# Designing a Minibinder for a Phage Connector Protein

## The target and its site

The target is a gp6-like head-tail connector protein from a phage of the Hyphomicrobiales, possibly one domain of it. Connectors of this kind help join a phage's head to its tail.

Target sequence: MQRILLEGPEVEPVSLAEAKAHLRVEHEAEDELISAYLVAARVALEGDLRKVLIAQGWRLVLTEHPHGGRLRLPIRPLLSVDRARLMTASGERLLEEDEISLGGAADELRLDARLWGMIRLQIDVTAGFGETAAEVPAPLRQAILLRAAHWYEHRGAALEADGPGALPAGYERLIAPFRELVAA

The binder is a 72-residue helical minibinder, changed step by step from this start.

Starting design: MDLETAVKIIESTLKEYGLEDLLEEVRRFAELLDEDDNEEFMFYIVLAIVEEKHPEHAVEVREDLREKVYGR

Here is the predicted structure of the unmutated complex.
């Protein structure tokens, strides 16, 4: 299943003002750098969790028929199905709202559609905890802050050679409840 | 790996995907960092730049850079 980012987040989970307050930075000379640390930390956290934090638009492309009436997506948590396009040798059609909807799980769609002659099914979804920073769970916002602060306070510090790099103390404890265990 | 090597890998990868319009911004962020700074930050900030400017390439660039930098 191919996944394509359509639209990234419109805001960051942690603001520059919040980060500067935490770091006790009262000047503006490093605003660009601190903002970049926050953005990088959000991207890193989304990768660590395999979750989308602030609402983002994603496209999923299937070339194999899904089995049963449920479809698991590699994007979570799902907020909405925005559109679904079935492509066949005779043309394409949009699925109706009663043909595709959110399932019970955060990564699940319910599919009640006839897919006769399917060449490709293209599903556009919105994923994330919500459109605002406040809807992102507080431990995850704290994890972003902690990592950005770690980079800021340890500029030029040596890092661990392997894996995703050095992580600040307490980072894993904050995010562990949100990790997905995915079969190899 | 050091920052200089990581930046070379990032630039080469962006060129492979036809994303040369991002090279100036990548270099500008690299200039904000000291030689001792974390190349991991460069990796994630580059992914964020691609996400913003060329979202259609975000997944493939992430996977390719992850393989080249971390061997996974």
């Amino acid at each position: 299943m191919q996944r394509i980012l359509l639209e990234g987040p419109e805001v960051e989970p942690v603001s520059l003002a919040e980060a500067k307050a935490h770091l006790r930075v009262e000047h503006e000379a490093e605003d660009e750098l601190i903002s970049a640390y926050l953005v990088a930390a959000r991207v890193a956290l989304e990768g660590d969790l395999r979750k989308v934090l602030i609402a983002q638009g994603w496209r999923l492309v299937l070339t194999e028929h899904p089995h049963g009436g449920r479809l698991r997506l590699p994007i979570r948590p799902l907020l909405s199905v925005d559109r679904a396009r079935l492509m066949t040798a005779s043309g394409e059609r949009l699925l109706e709202e009663d043909e595709i909807s959110l399932g019970g799980a955060a990564d699940e769609l319910r599919l009640d559609a006839r897919l006769w002659g399917m060449i490709r099914l293209q599903i556009d979804v919105t994923a994330g905890f919500g459109e605002t920073a406040a809807e992102v769970p507080a431990p995850l916002r704290q994890a972003i802050l902690l990592r950005a602060a770690h980079w800021y306070e340890h500029r030029g510090a040596a890092l661990e050679a392997d894996g995703p790099g050095a992580l600040p103390a307490g980072y894993e404890r904050l995010i562990a409840p949100f990790r997905e265990l995915v079969a190899a | 790996m050091d920052l200089e090597t990581a930046v070379k890998i990032i630039e080469s990868t962006l060129k492979e995907y036809g994303l040369e319009d991002l090279l100036e911004e990548v270099r500008r962020f690299a200039e904000l960092l000291d030689e001792d700074d974390n190349e991991e930050f460069m990796f994630y900030i580059v992914l964020a730049i691609v996400e913003e400017k060329h979202p259609e390439h975000a997944v493939e660039v992430r996977e390719d850079l992850r393989e080249k930098v971390y061997g996974r």

All structures here are models, and every verdict on binding is computed from how a structure prediction model rated the interface; nothing was measured.

The site is mixed. Target helices offer an apolar strip (Ala36, Val39, Ala40, Val43) edged by charged residues: Glu32, Arg42, Glu46 and Arg147. Trp151 adds a broad aromatic surface. Strand residues Arg3, Leu5 and Trp58 form a second patch, and loops around Arg155, Gly156 and Pro164 form a third. The binder meets them mainly with helix 2, the loop after it, helix 3 and helix 4.

## Helix 3 and the loop before it

Step 1 combined E40Q/L47A/E51H, all on helix 3. In the starting design, Glu40 formed a salt bridge with the target's Arg147, and Leu47 packed against Val43. Glu51 packed against Leu5 and paired with Arg42, though it also sat near the like-charged Glu46. The modelled interface deteriorated sharply, so the start remained the working design. Gln40 and Ala47 kept only slight contacts, His51 kept Leu5 but not Arg42, and the binder's Ala58 lost its packing on Leu5. Losing two charge pairs and some apolar bulk probably hurt, but the shares cannot be separated.

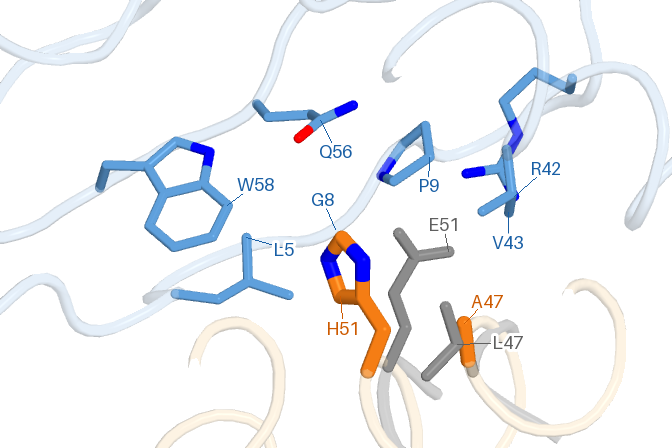
Close-up of E51H and L47A near the target's Leu5, Arg42, Val43 and Trp58, with the old side chains in gray, the new ones in orange and the target's residues in blue. The close-ups each come from a single predicted structure, whose polar contacts are dashed; some don't hold up in repeat predictions, and the text doesn't count them.

Step 2 combined D37S/I45V/A48T. Asp37, in the loop, packed against the target's Arg155, and its side chain hydrogen-bonded to the backbone of Gly156. On helix 3, Ile45 packed on Ala36 and Val39, while Ala48 lightly touched Val39 and Val43. The combination came out far behind in the prediction and was dropped. The model gave no reliable placement for the binder, so there are no new contacts to interpret, and no single substitution can be blamed.

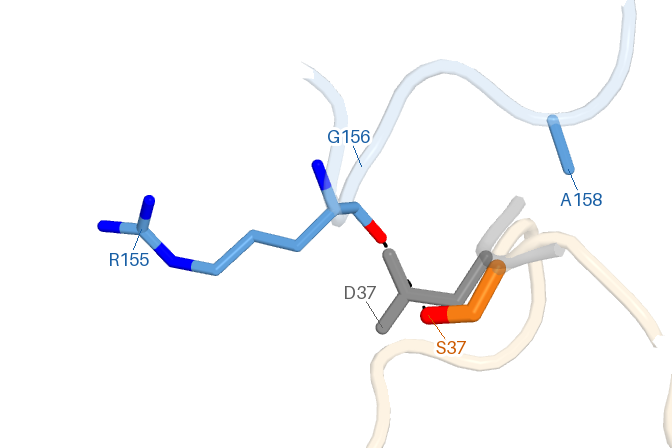
Close-up of D37S near the target's Arg155, Gly156 and Ala158.

Step 3 was a single substitution, I45L, at the same helix 3 position facing Ala36 and Val39. It was predicted to bind better than the start and became the working design. Leu45 packed on Ala36 only, but its neighbours gained: Phe29 reached Glu32, Phe41 reached Leu33, and Ala48 packed on Val39. Leucine is as apolar as isoleucine but differently branched, which may have let the surrounding side chains settle more closely on the target.

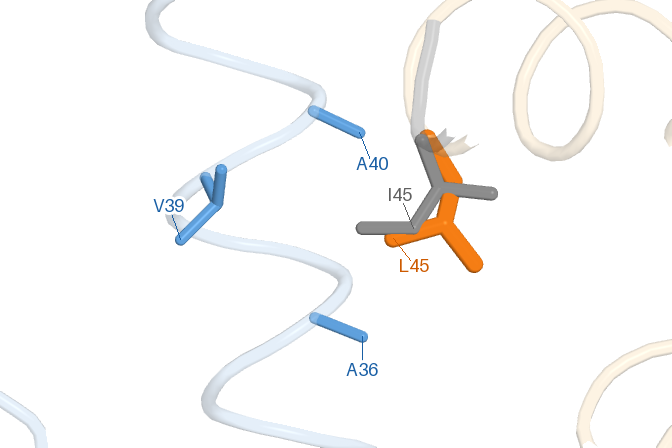
Close-up of I45L near the target's Ala36, Val39 and Ala40.

## Helix 2 and its loop

Step 4 combined R28K/L33V/D34S. On helix 2, Arg28 formed a salt bridge with the target's Glu32, and the binder's Leu33 lightly touched the target's Leu33 and Tyr37. Asp34, in the loop, had no steady contact. The trio came out ahead in the prediction and was carried forward whole. Lys28 kept the salt bridge, Val33 kept its light touch, and Ser34 still contacted nothing.

The larger changes lay nearby. Asp36 now packed on Arg155, with its side chain hydrogen-bonded to the backbone of Gly156, and Asn38 packed on Pro164. In exchange, Phe41 lost Leu33, Tyr44 lost Trp151 and Pro55 lost Leu6. The resettled loop may explain the gain, but which substitution caused it is unknown.

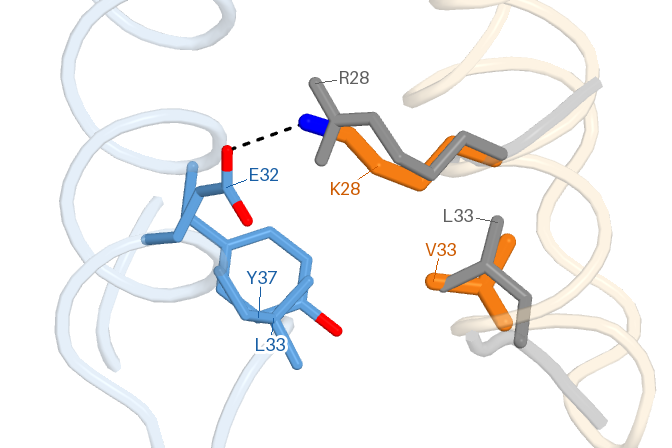
Close-up of R28K and L33V near the target's Glu32, Leu33 and Tyr37.

Step 5 combined K15E/E35S/N38Q. Lys15, on helix 1, had no steady contact; Glu35 grazed Gly156 and Ala158; Asn38 packed on Pro164. The prediction was essentially level with the working design, which stayed in place. Glu15 remained without contact, and Ser35 touched the 154–158 stretch only lightly. Gln38 did much more: it packed on Tyr37 and Arg155, and its side chain hydrogen-bonded to Tyr37 and to the backbone of Trp151 and His154. Ser34 gained a backbone-to-backbone hydrogen bond with Arg155, Leu32 and Phe41 packed on Leu33, and Asp36 lost its contacts with Arg155 and Gly156. The new polar contacts probably just offset that loss.

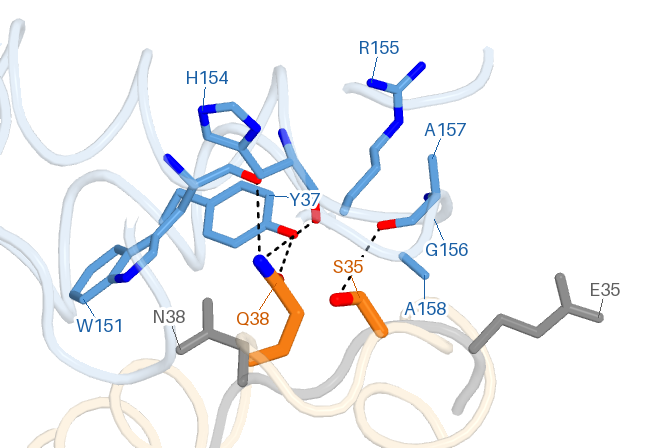
Close-up of N38Q and E35S near the target's Tyr37, Trp151, His154 and Arg155.

## Where helices 3 and 4 meet the strands

Step 6 combined L45F/E51F/P55Y. Leu45 packed on Ala36. Glu51 packed on Leu5 and paired with Arg42, close to Glu46, and Pro55, on helix 4, also packed on Leu5. The modelled interface deteriorated greatly, and the trio was set aside. Phe45 and Tyr55 kept their predecessors' packing, but Phe51 made only slight contact with Leu5 and Trp58, and Ala58 lost Leu5. An uncharged ring cannot pair with Arg42, which may be part of the cause.

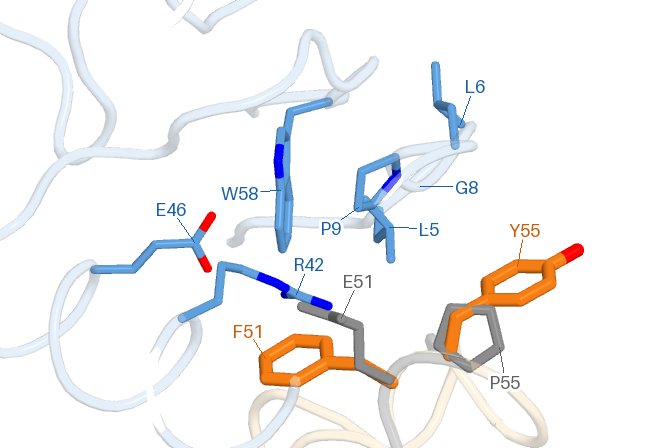
Close-up of E51F and P55Y near the target's Leu5, Arg42, Glu46 and Trp58.

## The loop at position 37

Step 7 combined E35S/D37I/N38Q. In the working design, Glu35 and Asp37 made only slight contacts, the latter with Ala158 and Pro164, while Asn38 packed on Pro164. The outcome was about even, and nothing was carried forward. Ser35's side chain hydrogen-bonded to the backbone of His154, Ile37 packed on Trp151, His154 and Pro164, and Gln38 made the same contacts as in step 5. Ser34 again bonded to Arg155 through its backbone, Phe41 gained Leu33 and Tyr44 gained Trp151. Asp36 again lost Arg155 and Gly156, so gains and losses seem to have balanced.

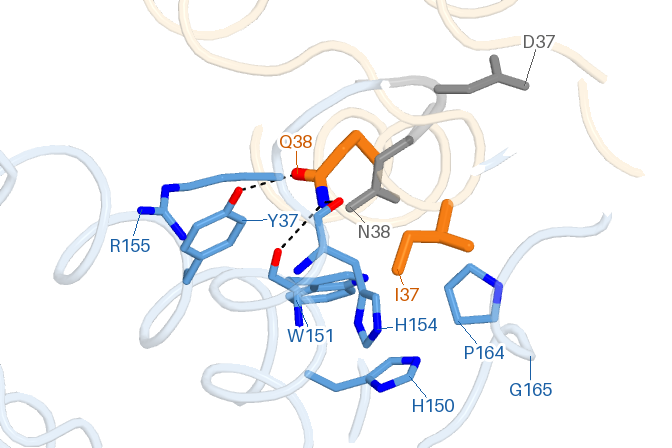
Close-up of N38Q and D37I near the target's Tyr37, Trp151, His154 and Pro164.

Step 8 tested D37I alone, replacing the same lightly touching aspartate. It was predicted to bind worse than the working design and was not kept. Ile37 now packed on the target's Tyr37, and Tyr44 gained Trp151, but Asp36 lost both its packing on Arg155 and its hydrogen bond to Gly156. Here there was no Gln38 or Ser35 to supply replacement polar contacts, which may be why isoleucine fared worse than in step 7.

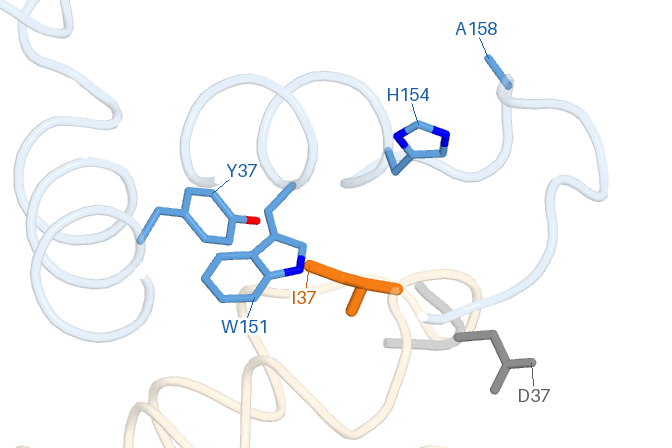
Close-up of D37I near the target's Tyr37, Trp151, His154 and Ala158.

## The edges of helices 2 and 4

Step 9 was L32K. The binder's Leu32, on helix 2, had no steady contact with the target. The prediction barely moved, and the working design stood. Lys32 lightly touched the target's Glu32; the charges are opposite, but so slight a contact probably adds little.

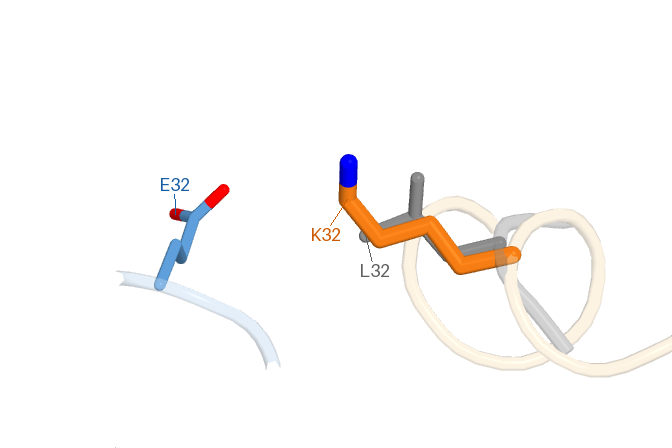
Close-up of L32K near the target's Glu32.

Step 10 was E63D, on helix 4, where Glu63 formed a salt bridge with the target's Arg3. Again the result was roughly level, and the substitution was not adopted. Asp63 made no steady contact, probably because its side chain is shorter. The model seems to give this salt bridge little weight.

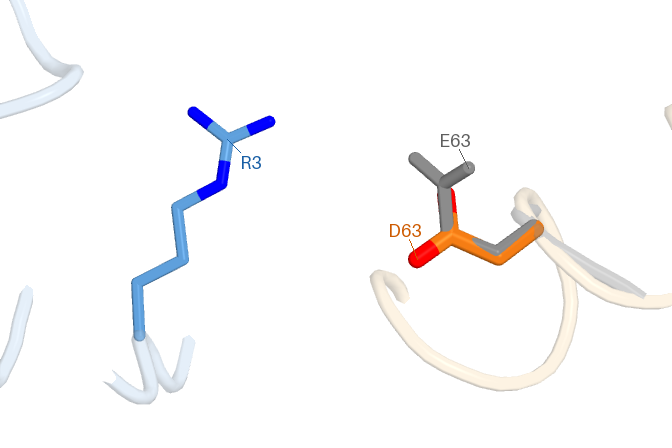
Close-up of E63D near the target's Arg3.

## Three regions at once

Step 11 combined D36I/F41D/V59Q. Asp36 packed on Arg155 and hydrogen-bonded through its side chain to the backbone of Gly156. Phe41, on helix 3, packed on Ala36, Tyr37, Ala40 and Trp151. Val59, on helix 4, packed on Arg3 and Trp58. The combination fell far behind in the prediction and was rejected. No trustworthy placement emerged, so new contacts cannot be described. A charged aspartate in Phe41's largely apolar setting is a likely contributor, though the three were never separated.

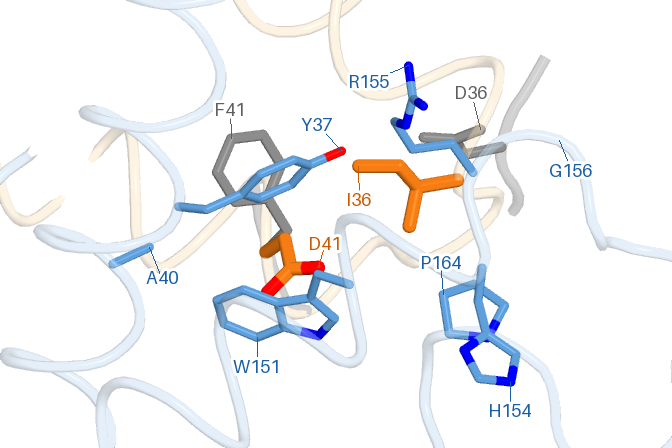
Close-up of F41D and D36I, with the variant laid onto the earlier design's pose, near the target's Tyr37, Trp151, Arg155 and Gly156.

## The loop and the back of helix 3

Step 12 was D37F, again replacing the aspartate that grazed Ala158 and Pro164. The modelled interface deteriorated, and the working design was retained. Phe37 only grazed Gly156, while Pro55 gained packing on Leu6. A large apolar ring with so little to pack against is a plausible liability.

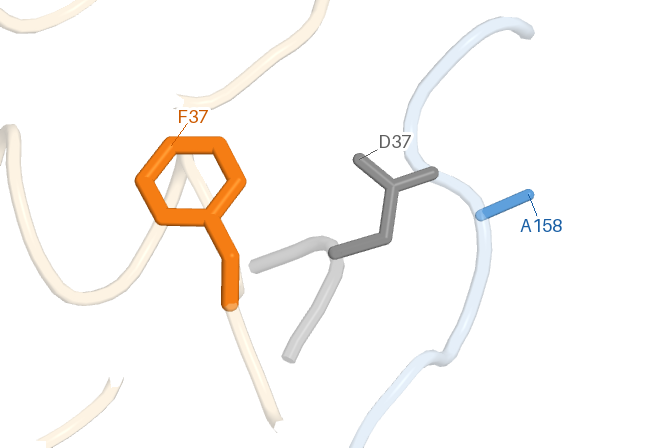
Close-up of D37F near the target's Ala158.

Step 13 isolated E35S. Glu35 lightly touched Gly156 and Ala158. The outcome was indistinguishable from the working design, which went forward unchanged. Ser35 touched only Gly156, and lightly, so little was lost or gained.

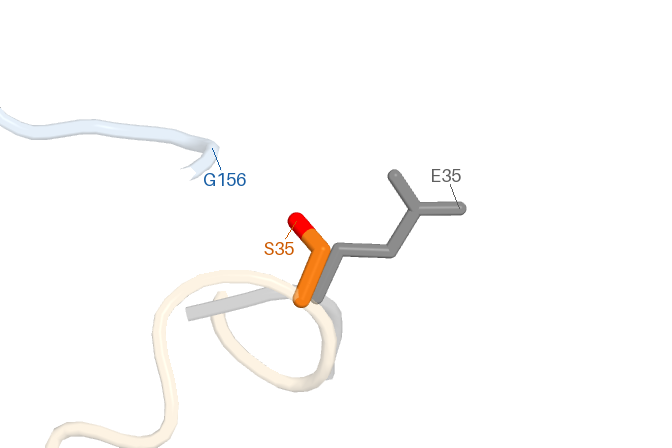
Close-up of E35S near the target's Gly156.

Step 14 was I49M, on helix 3, where Ile49 had no steady contact with the target. The prediction stayed about the same, and the isoleucine was kept. Met49 made no steady contact either, which fits the flat result: one apolar residue replaced another away from the interface.

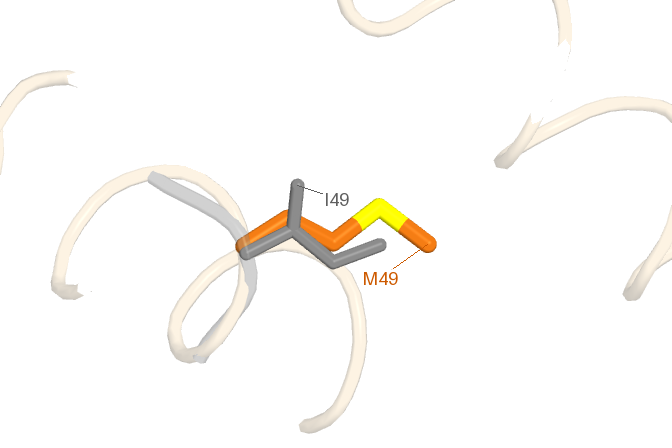
Close-up of I49M, with no target residue close enough to be drawn.

## Charges across the interface

Step 15 combined D36E/E40Y/P55E. Asp36 held Arg155 and the backbone of Gly156, Glu40 paired with Arg147, and Pro55 packed on Leu5. The trio was predicted to bind far worse and was discarded. Glu36 packed on Ala158 instead, Tyr40 packed on Gly165, and Glu55 stayed on Leu5. Asp37 gained Pro164 and Tyr44 gained Trp151. These contacts apparently did not make up for the lost hydrogen bond and salt bridge.

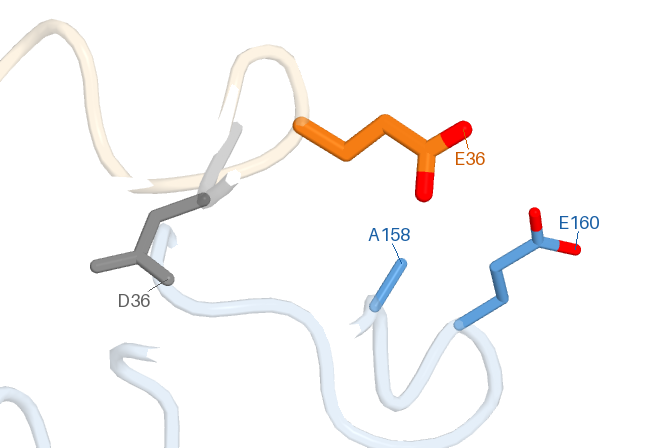
Close-up of D36E, with the old binder laid onto the new pose, near the target's Ala158 and Glu160.

Step 16 combined F29Y/N38G/E51Q. Phe29 packed on Glu32, Leu33 and Ala36; Asn38 packed on Pro164; Glu51 packed on Leu5 and paired with Arg42, near Glu46. The trio came out behind, and the working design held. Tyr29 kept all its packing and added a side-chain hydrogen bond to Glu32, but Gly38 had no steady contact and Gln51 kept only Leu5. Glu40 and Tyr44 packed on Trp151, yet Glu40 lost its salt bridge with Arg147, and Asp36 lost Arg155 and Gly156. The loss of charge pairing probably outweighed tyrosine's new bond.

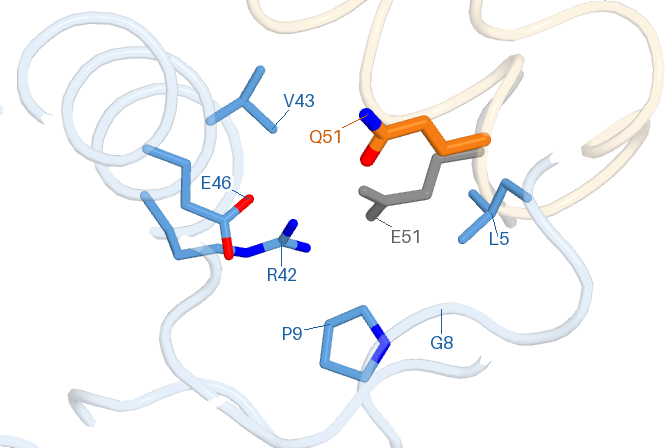
Close-up of E51Q near the target's Leu5, Arg42, Val43 and Glu46.

Step 17 combined K28E/E40A/E51Y. Lys28 paired with Glu32, Glu40 with Arg147, and Glu51 with Arg42 while also packing on Leu5. The result was far worse in the prediction, and the substitutions were not taken up. The model found no dependable placement, so no new contacts can be read. All three changes remove a charge pair, and K28E also sets like charges near each other, a likely but unproven cause.

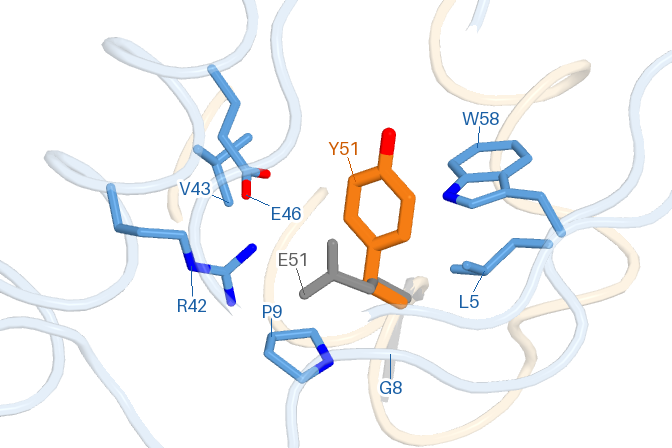
Close-up of E51Y, with the variant laid onto the earlier design's pose, near the target's Leu5, Arg42, Glu46 and Trp58.

## The design that came out best

The best design overall was the one reached at step 4: the start plus I45L and R28K/L33V/D34S. It is predicted to bind better than the start, with a confidently modelled interface.

Final design: MDLETAVKIIESTLKEYGLEDLLEEVRKFAELVSEDDNEEFMFYLVLAIVEEKHPEHAVEVREDLREKVYGR

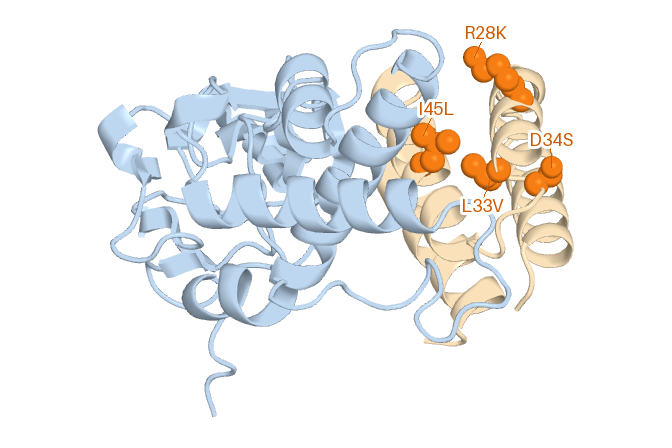
The whole final complex, with the target in pale blue, the binder in pale orange and the side chains that differ from the start shown as orange spheres.

## What this target wants from a binder

The predictions favor complementary charges around an apolar center. Position 28 suits a positive side chain facing Glu32; arginine and lysine both made that pair. Positions 40 and 51 appear to want glutamate, facing Arg147 and Arg42. Every replacement tried at either position came out behind, but always in company, so the evidence is suggestive.

Along the center, position 45 favors leucine over isoleucine, the clearest single lesson here. Positions 29 and 41 carry aromatic packing, and position 47 apolar packing. Avoiding a charge at 41 and a smaller side chain at 47 is sensible, though neither was tested alone. On helix 4, Pro55, Ala58 and Val59 cover the strand patch around Leu5 and Trp58.

In the loop, Asp36 suits Arg155 and the backbone of Gly156, though Gln38 can apparently offset the loss of those contacts. Isoleucine or phenylalanine alone at position 37 is best avoided; isoleucine held level only alongside Ser35 and Gln38. Positions 32, 35, 49 and 63 tolerated the single substitutions tried, so they offer freedom more than predicted gain.